The target was the gamma-glutamylcyclotransferase AIG2-like domain-containing protein from Rhodobacterales.

Target sequence: MEALFVYGTLRASADHPMGRLLRDHARLVGRGHIRARLYVIDDPDEPGQNFYPGALPSPDPEDRVHGEVYEVVDPEAVFPAFDRYEACSPDHPEPHEFILREVPVTMEDGATLRARSYLYSWDVGDAERVTSGRYEDRAPDVR

Starting antibody Fv, with each chain numbered sequentially: VH: QVQLVQSGAEVKKPGASVKVSCKASGYNFERYFIHWVRQAPGQGLEWMGYIVPANSITKYNEKFKGKATMTSDTSASTAYMELSSLRSDDTAVYYCAREAIRELVLDYWGQGTTVTVSS VL: DIVMTQSPSTLSASVGDRVTITCKASQSIYGYLAWYQQKPGKAPKLLISDISSLRSGVPSRFSGSGSGTEFTLTISSLQPDDFATYFCQQYLGLPTTFGQGTKLEIK

Backbone model:
Amino acid sequence: MEALFVYGTLRASADHPMGRLLRDHARLVGRGHIRARLYVIDDPDEPGQNFYPGALPSPDPEDRVHGEVYEVVDPEAVFPAFDRYEACSPDHPEPHEFILREVPVTMEDGATLRARSYLYSWDVGDAERVTSGRYEDRAPDVR
Amino acid sequence: QVQLVQSGAEVKKPGASVKVSCKASGYNFERYFIHWVRQAPGQGLEWMGYIVPANSITKYNEKFKGKATMTSDTSASTAYMELSSLRSDDTAVYYCAREAIRELVLDYWGQGTTVTVSS
Amino acid sequence: DIVMTQSPSTLSASVGDRVTITCKASQSIYGYLAWYQQKPGKAPKLLISDISSLRSGVPSRFSGSGSGTEFTLTISSLQPDDFATYFCQQYLGLPTTFGQGTKLEIK
Repeated sequence: MEALFVYGTLRASADHPMGRLLRDHARLVGRGHIRARLYVIDDPDEPGQNFYPGALPSPDPEDRVHGEVYEVVDPEAVFPAFDRYEACSPDHPEPHEFILREVPVTMEDGATLRARSYLYSWDVGDAERVTSGRYEDRAPDVR
Repeated sequence: QVQLVQSGAEVKKPGASVKVSCKASGYNFERYFIHWVRQAPGQGLEWMGYIVPANSITKYNEKFKGKATMTSDTSASTAYMELSSLRSDDTAVYYCAREAIRELVLDYWGQGTTVTVSS
Repeated sequence: DIVMTQSPSTLSASVGDRVTITCKASQSIYGYLAWYQQKPGKAPKLLISDISSLRSGVPSRFSGSGSGTEFTLTISSLQPDDFATYFCQQYLGLPTTFGQGTKLEIK
């Protein structure tokens, strides 16, 4: 199963090109969470003007980032587009800000499955942490 | 303020080559792809390819492979496109444009460089 | 390659008119669609990305809509500054491709 866990604006329910792509080429398996911390990333290339979610793996078992798992029916339609969106395609210079990694996902029904997810790999510094693990709970303006 | 400033108009004879420059300012030049787009007189826009300044990776529209060569100089924040073996149907305005990160659209454009190929 | 076909090729209209420009893709592009405005002698200017998202500084009389393979740029009440050529672009895949353009002329 080509499984993808998404935790931010990339959900199929989002009114966004990536969400529309998932609706056409992937099947929603369900909701779940990963053991990670969620941050509001201030785009280092456009400081103060562009913000997006970034999840980092956490050693603390209480840390959760909530999202959705998709079975990707057409990987060739989905992954190249997502790689470009996350700036981690083969053309993008390393080190990549996001890295596609396999992670265990705890589903709402209690099942565990493994899915790939675009996880943040850079230093978060003093970025706002969203302790609920749901990006919609972020502060609207921290300045 | 983001700005792309291109080199001036060129008049060339068939068989010659031309190198167009695109000097960027107001942003981190290495972080953004630079695209080249041509517009023949009275025609639409045609994508030629892009260069990634940070690592010099290029992608070309197959139509322009062997015709166009894209390079960049990160120390000068400048992208270049060289057109070889010029023909009269290479007469066009050539634009450089910056690709917006994560949006894949061309958000800032140079003013264009007119290349005229005539005998 | 994904072919983008615009209609009409030329559109004559008066100030205050509502105009609609159509762009059709040869396959589904999942909303990877942008609109550009180009005035004579000038570079294109990005107006809209993601079908309907207006770029900063673009007047609200511009709007975009559509899905799948058919997309529309609408100007609700033409102003003198809007007489220009308009291009759609698909950016789902490489090569990224543009429509052939729609020239909007004063009647």

All structures and binding effects described here were predicted by computation, and none was measured.

## Step 1: Light-chain position 32

The light-chain substitution Y32F ranked far better than the starting design and became the incumbent. Tyr32, in CDR-L1, had rested against Pro17 and Met18 on a target helix, and phenylalanine kept the same partners. Both are nonpolar, so a plausible reading is that the ring suited this patch while the hydroxyl was costly to bury. Elsewhere, light-chain Tyr30 began packing against target Arg20, and heavy-chain Arg31 lost its salt bridge to target Glu97.

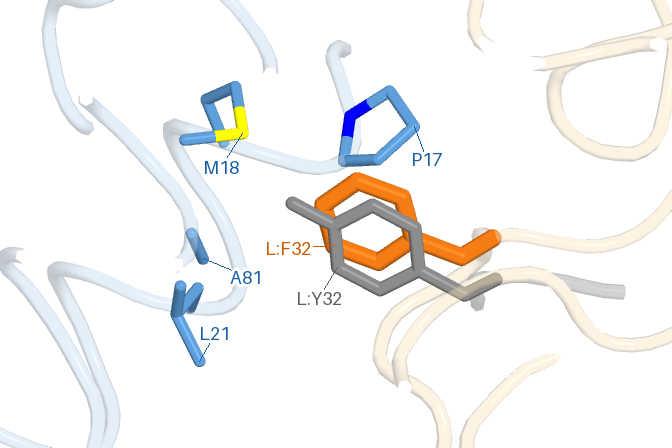
Light-chain Y32F, with the old side chain in gray, the new one in orange, and target Pro17, Met18, Leu21 and Ala81 in blue. Dashes in these pictures mark polar contacts in a single prediction; the text counts only contacts that most of the models share.

## Step 2: Heavy-chain 52, light-chain 30 and 51

Heavy-chain V52I came with light-chain Y30S and I51L, and the modelled interaction got much weaker, so the incumbent stayed. Light-chain Tyr30, in CDR-L1, had lain along target Arg20, Leu21, Asp24 and His25, with a hydrogen bond to the histidine. Serine still touched Arg20 and Leu21 and hydrogen-bonded to Asp24, but no longer reached His25.

Other contacts grew. Heavy-chain Ile52 met target Asp91 as well as Pro93, light-chain Leu51 settled against target Arg20, and light-chain Ser28 hydrogen-bonded to target Asp24. Losing the broad tyrosine ring is the likeliest cost, though the substitutions were not tested separately.

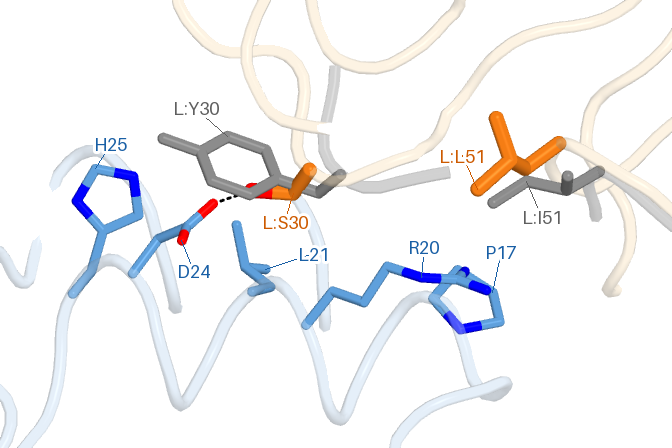
Light-chain Y30S and I51L beside target Pro17, Arg20, Leu21, Asp24 and His25.

## Step 3: Light-chain 32 and 93

Light-chain F32Y and G93D ranked far worse than the incumbent and were dropped. Beforehand, Phe32 had covered target Pro17 and Met18, while Gly93 in CDR-L3 only grazed target Arg84. The variant could not be placed reliably on the target, leaving its contacts unknown. Restoring the hydroxyl undid step 1 and probably explains part of the fall, but the new aspartate may have contributed too.

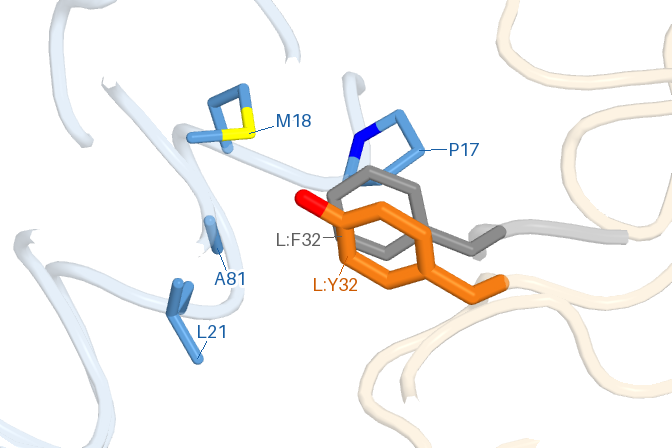
Light-chain F32Y near target Pro17, Met18, Leu21 and Ala81.

## Step 4: Heavy-chain 59 and light-chain 30

With heavy-chain K59R and light-chain Y30R, the modelled interaction became far weaker, and neither was kept. In CDR-H2, Arg59 preserved the lysine's salt bridge to target Asp91 and added some packing there. Light-chain Arg30 held on to target Leu21 and His25, including the hydrogen bond, but gave up Arg20 and Asp24. A salt bridge between heavy-chain Arg102 and target Glu97 also disappeared.

Suspicion falls mainly on position 30, where a flexible, positive side chain may be a poor replacement for a flat ring lying against the target's own arginine.

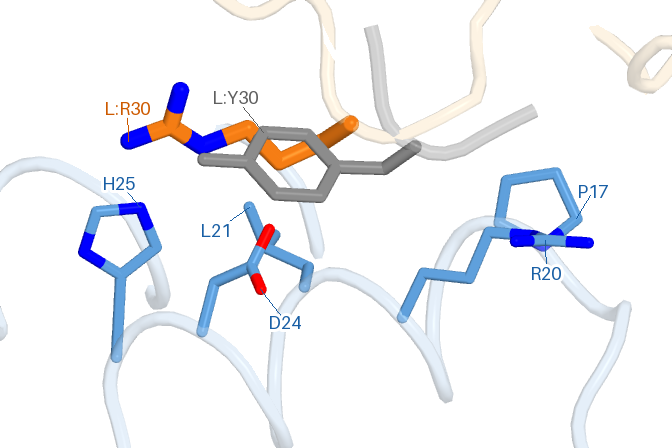
Light-chain Y30R alongside target Pro17, Arg20, Leu21, Asp24 and His25.

## Step 5: Heavy-chain 54 and light-chain 96

Heavy-chain A54G plus light-chain T96Y ranked better, and both entered the incumbent. Thr96 in CDR-L3 had made no consistent contact, whereas the longer tyrosine reached target Arg84, packing against it and forming a hydrogen bond. In CDR-H2, removing the Ala54 methyl group left only a glancing contact with target Pro93. Heavy-chain Arg31 regained its salt bridge to target Glu97, and light-chain Tyr30 lost its packing against target His25.

The new tyrosine contact is the most obvious explanation, but the gain belongs to the pair.

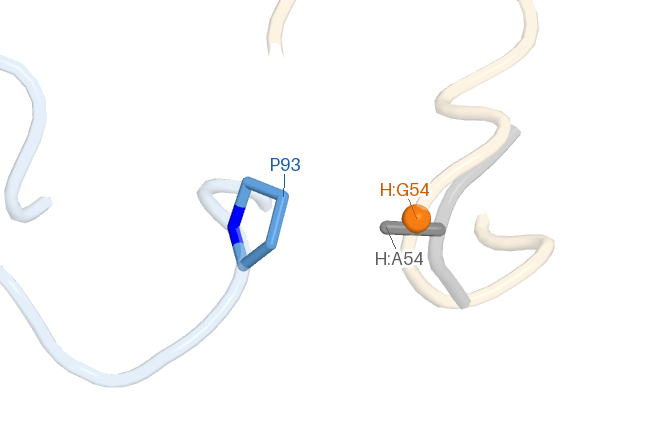
Heavy-chain A54G next to target Pro93.

## Step 6: Heavy-chain position 32

Heavy-chain Y32F left the ranking about the same, and the incumbent kept its tyrosine. This CDR-H1 residue had hydrogen-bonded to the backbone of target Asp45, and phenylalanine packed against that residue instead. The trade was apparently close to even. The same chemical change had mattered greatly in step 1, where the ring faced nonpolar side chains rather than an acidic loop.

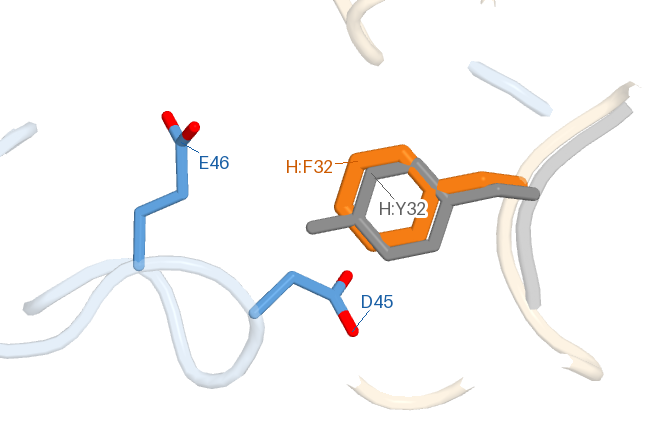
Heavy-chain Y32F with target Asp45 and Glu46.

## Step 7: Heavy-chain position 102

Heavy-chain R102T made the modelled interaction much weaker and was discarded. From CDR-H3, Arg102 had packed against target Tyr52 and Phe98, made a backbone hydrogen bond with Tyr85 and formed a salt bridge with Glu86. No trustworthy arrangement of the complex emerged for the variant. Arginine can lie against aromatic rings while pairing with an acid, and threonine, short and neutral, probably could do neither here.

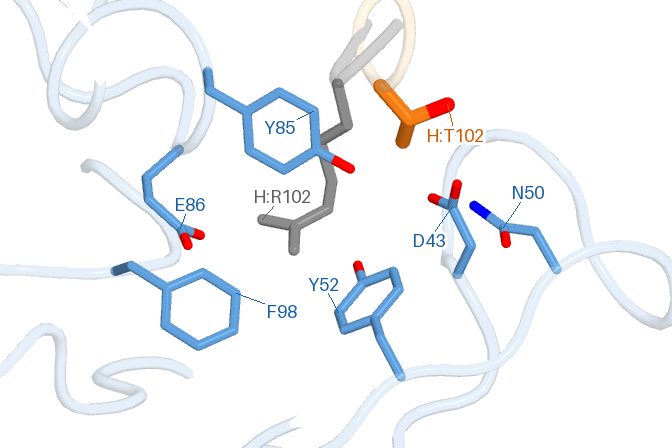
Heavy-chain R102T, overlaid on the incumbent's pose, among target Tyr52, Tyr85, Glu86 and Phe98.

## Step 8: Heavy-chain 102 and light-chain 50

Pairing heavy-chain R102L with light-chain D50W ranked far worse, leaving the incumbent in place. Again, the variant's position on the target was too uncertain to read contacts from. Leucine offered nonpolar bulk for the target's aromatic residues, but no charge for Glu86. In CDR-L2, a large tryptophan replaced an aspartate that had touched target Pro17 and paired with Arg20. Given step 7, losing the arginine could have been enough, so the tryptophan's own effect remained unclear.

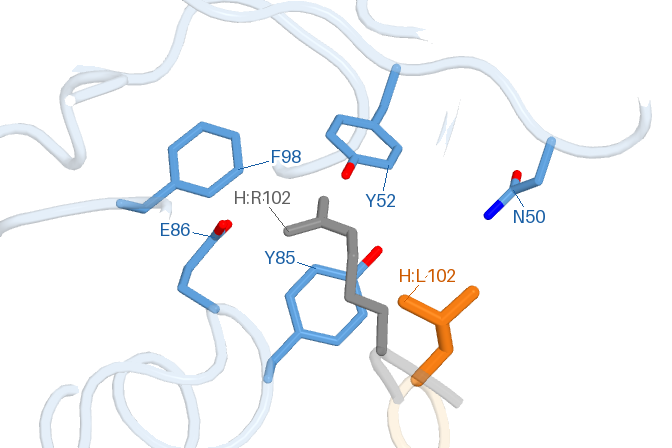
Heavy-chain R102L near target Tyr52, Tyr85, Glu86 and Phe98.

## Step 9: Heavy-chain 57 and light-chain 96

After heavy-chain I57H and light-chain Y96D, the modelled interaction was weaker, and the pair was set aside. Ile57 in CDR-H2 had simply leaned on target Asp91. Histidine kept that contact and added hydrogen bonds to Asp91 and the backbone of target Pro90. Light-chain Asp96, however, hardly reached target Arg84, losing the tyrosine's packing and hydrogen bond.

An acid near an arginine sounds attractive, but aspartate was probably too short to benefit. That loss may have outweighed anything the histidine added.

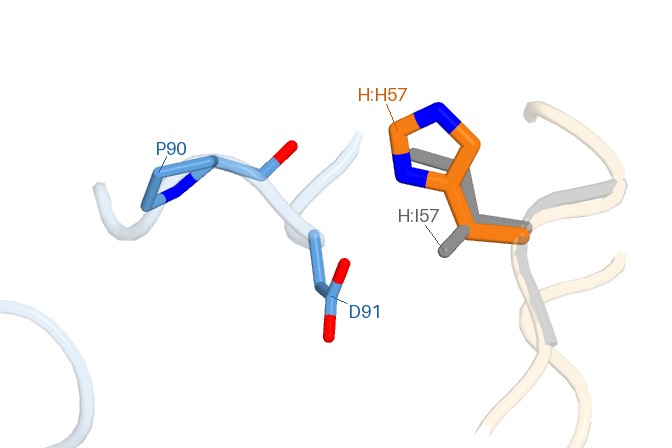
Heavy-chain I57H beside target Pro90 and Asp91.

## Step 10: Heavy-chain position 98

Heavy-chain R98H ranked far worse and was not carried forward. Arg98, at the base of CDR-H3, had formed a salt bridge with target Glu46, while histidine made no lasting contact with the target. Heavy-chain Tyr32 also lost its hydrogen bond to the backbone of target Asp45. Histidine is shorter and mostly uncharged at neutral pH, which suggests that this acidic loop called for arginine's reach and charge.

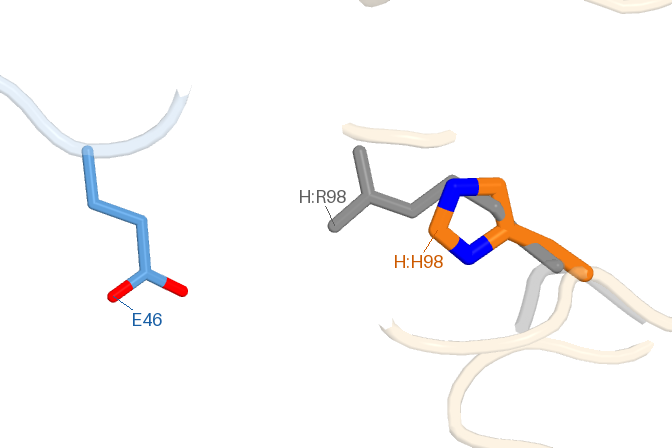
Heavy-chain R98H and target Glu46.

## Step 11: Heavy-chain 55 and 104, light-chain 30

Combining heavy-chain N55G and L104E with light-chain Y30R weakened the modelled interaction sharply, and the incumbent stood. All three original residues had touched the target: Asn55 hydrogen-bonded to the Asp91 backbone, Leu104 lay against Arg84, and Tyr30 spanned the helix from Arg20 to His25. The variant gave no dependable structure of the complex, so there was no evidence that the new glutamate paired with target Arg84. Y30R had already appeared in a poorly ranked variant, but any of the three could have contributed.

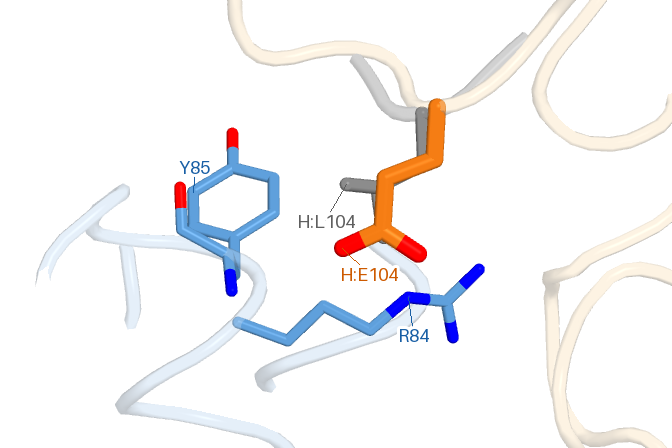
Heavy-chain L104E, superimposed on the incumbent's pose, with target Arg84 and Tyr85.

## Step 12: Heavy-chain 29, 101 and 104

Heavy-chain F29T, I101R and L104N together ranked roughly level with the incumbent and did not replace it. Position 29 had no regular target contact in either form. In CDR-H3, Arg101 kept the isoleucine's packing against target Asp45 and added salt bridges to Asp45 and Glu97, while Asn104 only brushed target Arg84 and Tyr85, giving up the leucine's packing.

Nearby, heavy-chain Asn28 and Arg31 gained contacts with target Asp45, and heavy-chain Asn55 with target Pro93, but heavy-chain Tyr32 lost its hydrogen bond to the Asp45 backbone. Gains and losses may have cancelled, or each may have mattered little.

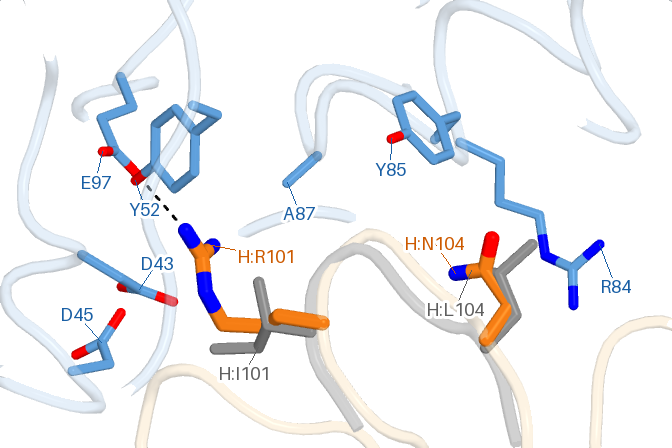
Heavy-chain I101R and L104N with target residues including Asp45, Arg84, Tyr85 and Glu97.

## Step 13: Heavy-chain 34, light-chain 50 and 51

Heavy-chain I34L with light-chain D50N and I51A made the modelled interaction stronger, and all three joined the incumbent. Heavy-chain position 34 made no stable target contact before or after. In CDR-L2, Asn50 stayed against target Pro17 but lacked the aspartate's salt bridge to Arg20, and Ala51 lost the isoleucine's faint touch on that arginine. Meanwhile, light-chain Ser67, a framework residue, came to rest against target Arg20, and heavy-chain Arg31 packed against target Asp45.

These contacts do not clearly explain the gain. A neutral amide may be easier to bury beside proline, or the other substitutions may have helped the loops settle.

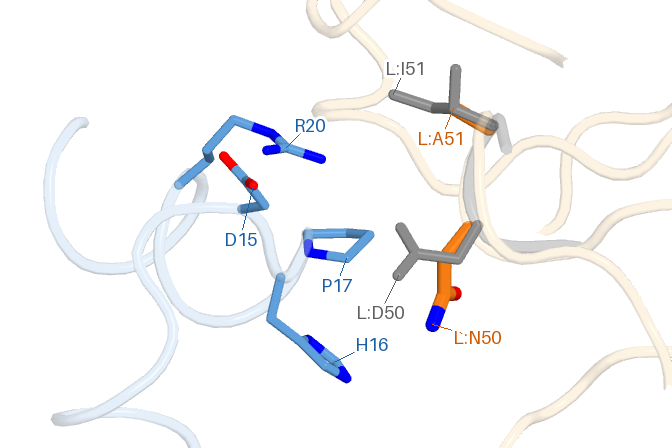
Light-chain D50N and I51A near target Asp15, His16, Pro17 and Arg20.

## Step 14: Heavy-chain 57 and 101

With heavy-chain I57V and I101R, the modelled interaction was essentially unchanged, so the incumbent was retained. Valine packed against target Asp91 as isoleucine had, and heavy-chain Asn55 picked up a contact with target Pro93. Arg101 again added salt bridges to target Asp45 and Glu97, and again the design did not move up. The cost of pulling charged groups away from water may have offset their attraction.

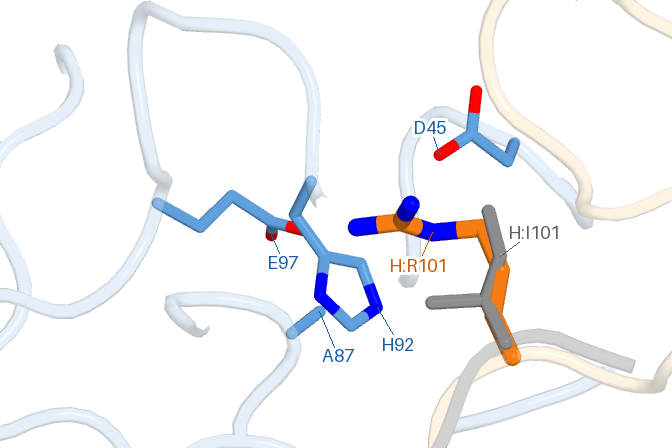
Heavy-chain I101R among target Asp45, Ala87, His92 and Glu97.

## Step 15: Light-chain 30 and 93

Light-chain Y30R and G93R ranked far worse, and neither was adopted. Arg30 formed a salt bridge with target Asp24 and contacted Leu21 and His25, but lost the tyrosine's packing against Pro17 and Arg20 and its backbone hydrogen bond to Arg20. Light-chain Arg93, like the glycine before it, found no steady partner. Farther away, heavy-chain Arg31 lost contact with target Trp122, and heavy-chain Tyr32 lost its hydrogen bonds to target Asp45 and Glu46. As in step 4, arginine seemed unable to cover the helix as the ring had.

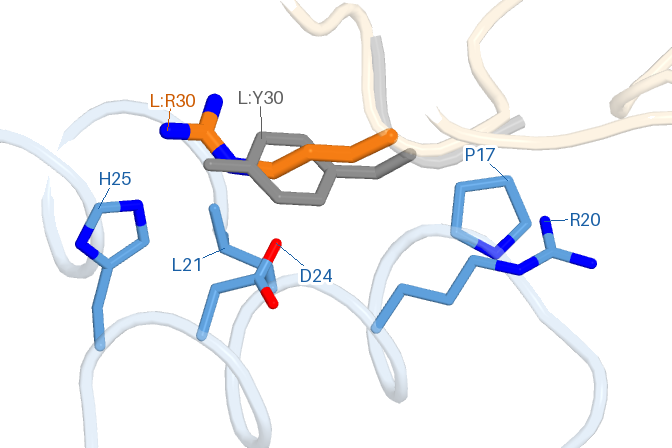
Light-chain Y30R shown with target Pro17, Arg20, Leu21, Asp24 and His25.

## The resulting design

The best design overall was the incumbent from step 13, which ranked far better than the start and had a confidently predicted interface. It carried heavy-chain I34L and A54G, together with light-chain Y32F, D50N, I51A and T96Y.

Its sequence: VH: QVQLVQSGAEVKKPGASVKVSCKASGYNFERYFLHWVRQAPGQGLEWMGYIVPGNSITKYNEKFKGKATMTSDTSASTAYMELSSLRSDDTAVYYCAREAIRELVLDYWGQGTTVTVSS VL: DIVMTQSPSTLSASVGDRVTITCKASQSIYGFLAWYQQKPGKAPKLLISNASSLRSGVPSRFSGSGSGTEFTLTISSLQPDDFATYFCQQYLGLPYTFGQGTKLEIK

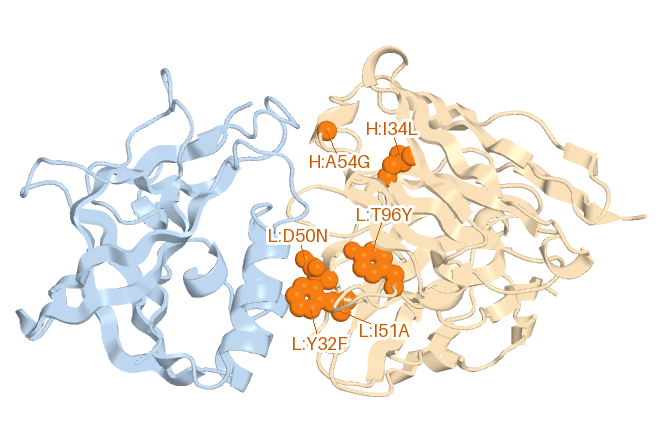
The whole final complex, with the target in pale blue, the binder in pale orange and the side chains that differ from the start as orange spheres.

## What this target wants from a binder

Along the target's helical stretch from Pro17 to His25, the predictions favored aromatic rings. Phenylalanine at light-chain 32 gave the only gain traced to a single substitution. Tyrosine was preferred at light-chain 30, where every variant with serine or arginine ranked far worse, although each carried other changes. Neutral Asn50 and small Ala51 in the light chain were favored as part of a group.

At the target's acidic residues, the predictions favored arginine in particular places: heavy-chain 98, facing Glu46, and heavy-chain 102, near Tyr52 and Glu86. Replacing either alone was very costly, even though Arg102 retained only its Tyr52 packing in the final model. Heavy-chain Arg31 and Lys59 also formed salt bridges, to target Asp45 and Glu97 and to Asp91 respectively, but their charges were never removed to test them. For target Arg84, the better-ranked designs offered a side chain with reach, tyrosine at light-chain 96, alongside heavy-chain Leu104.

There was more freedom at heavy-chain 32, 57 and 101, where phenylalanine, valine and arginine respectively appeared in variants that ranked about level. The predictions argued against shortening the key arginines, trading the light-chain rings for small or charged residues, and assuming that an extra salt bridge would improve a design.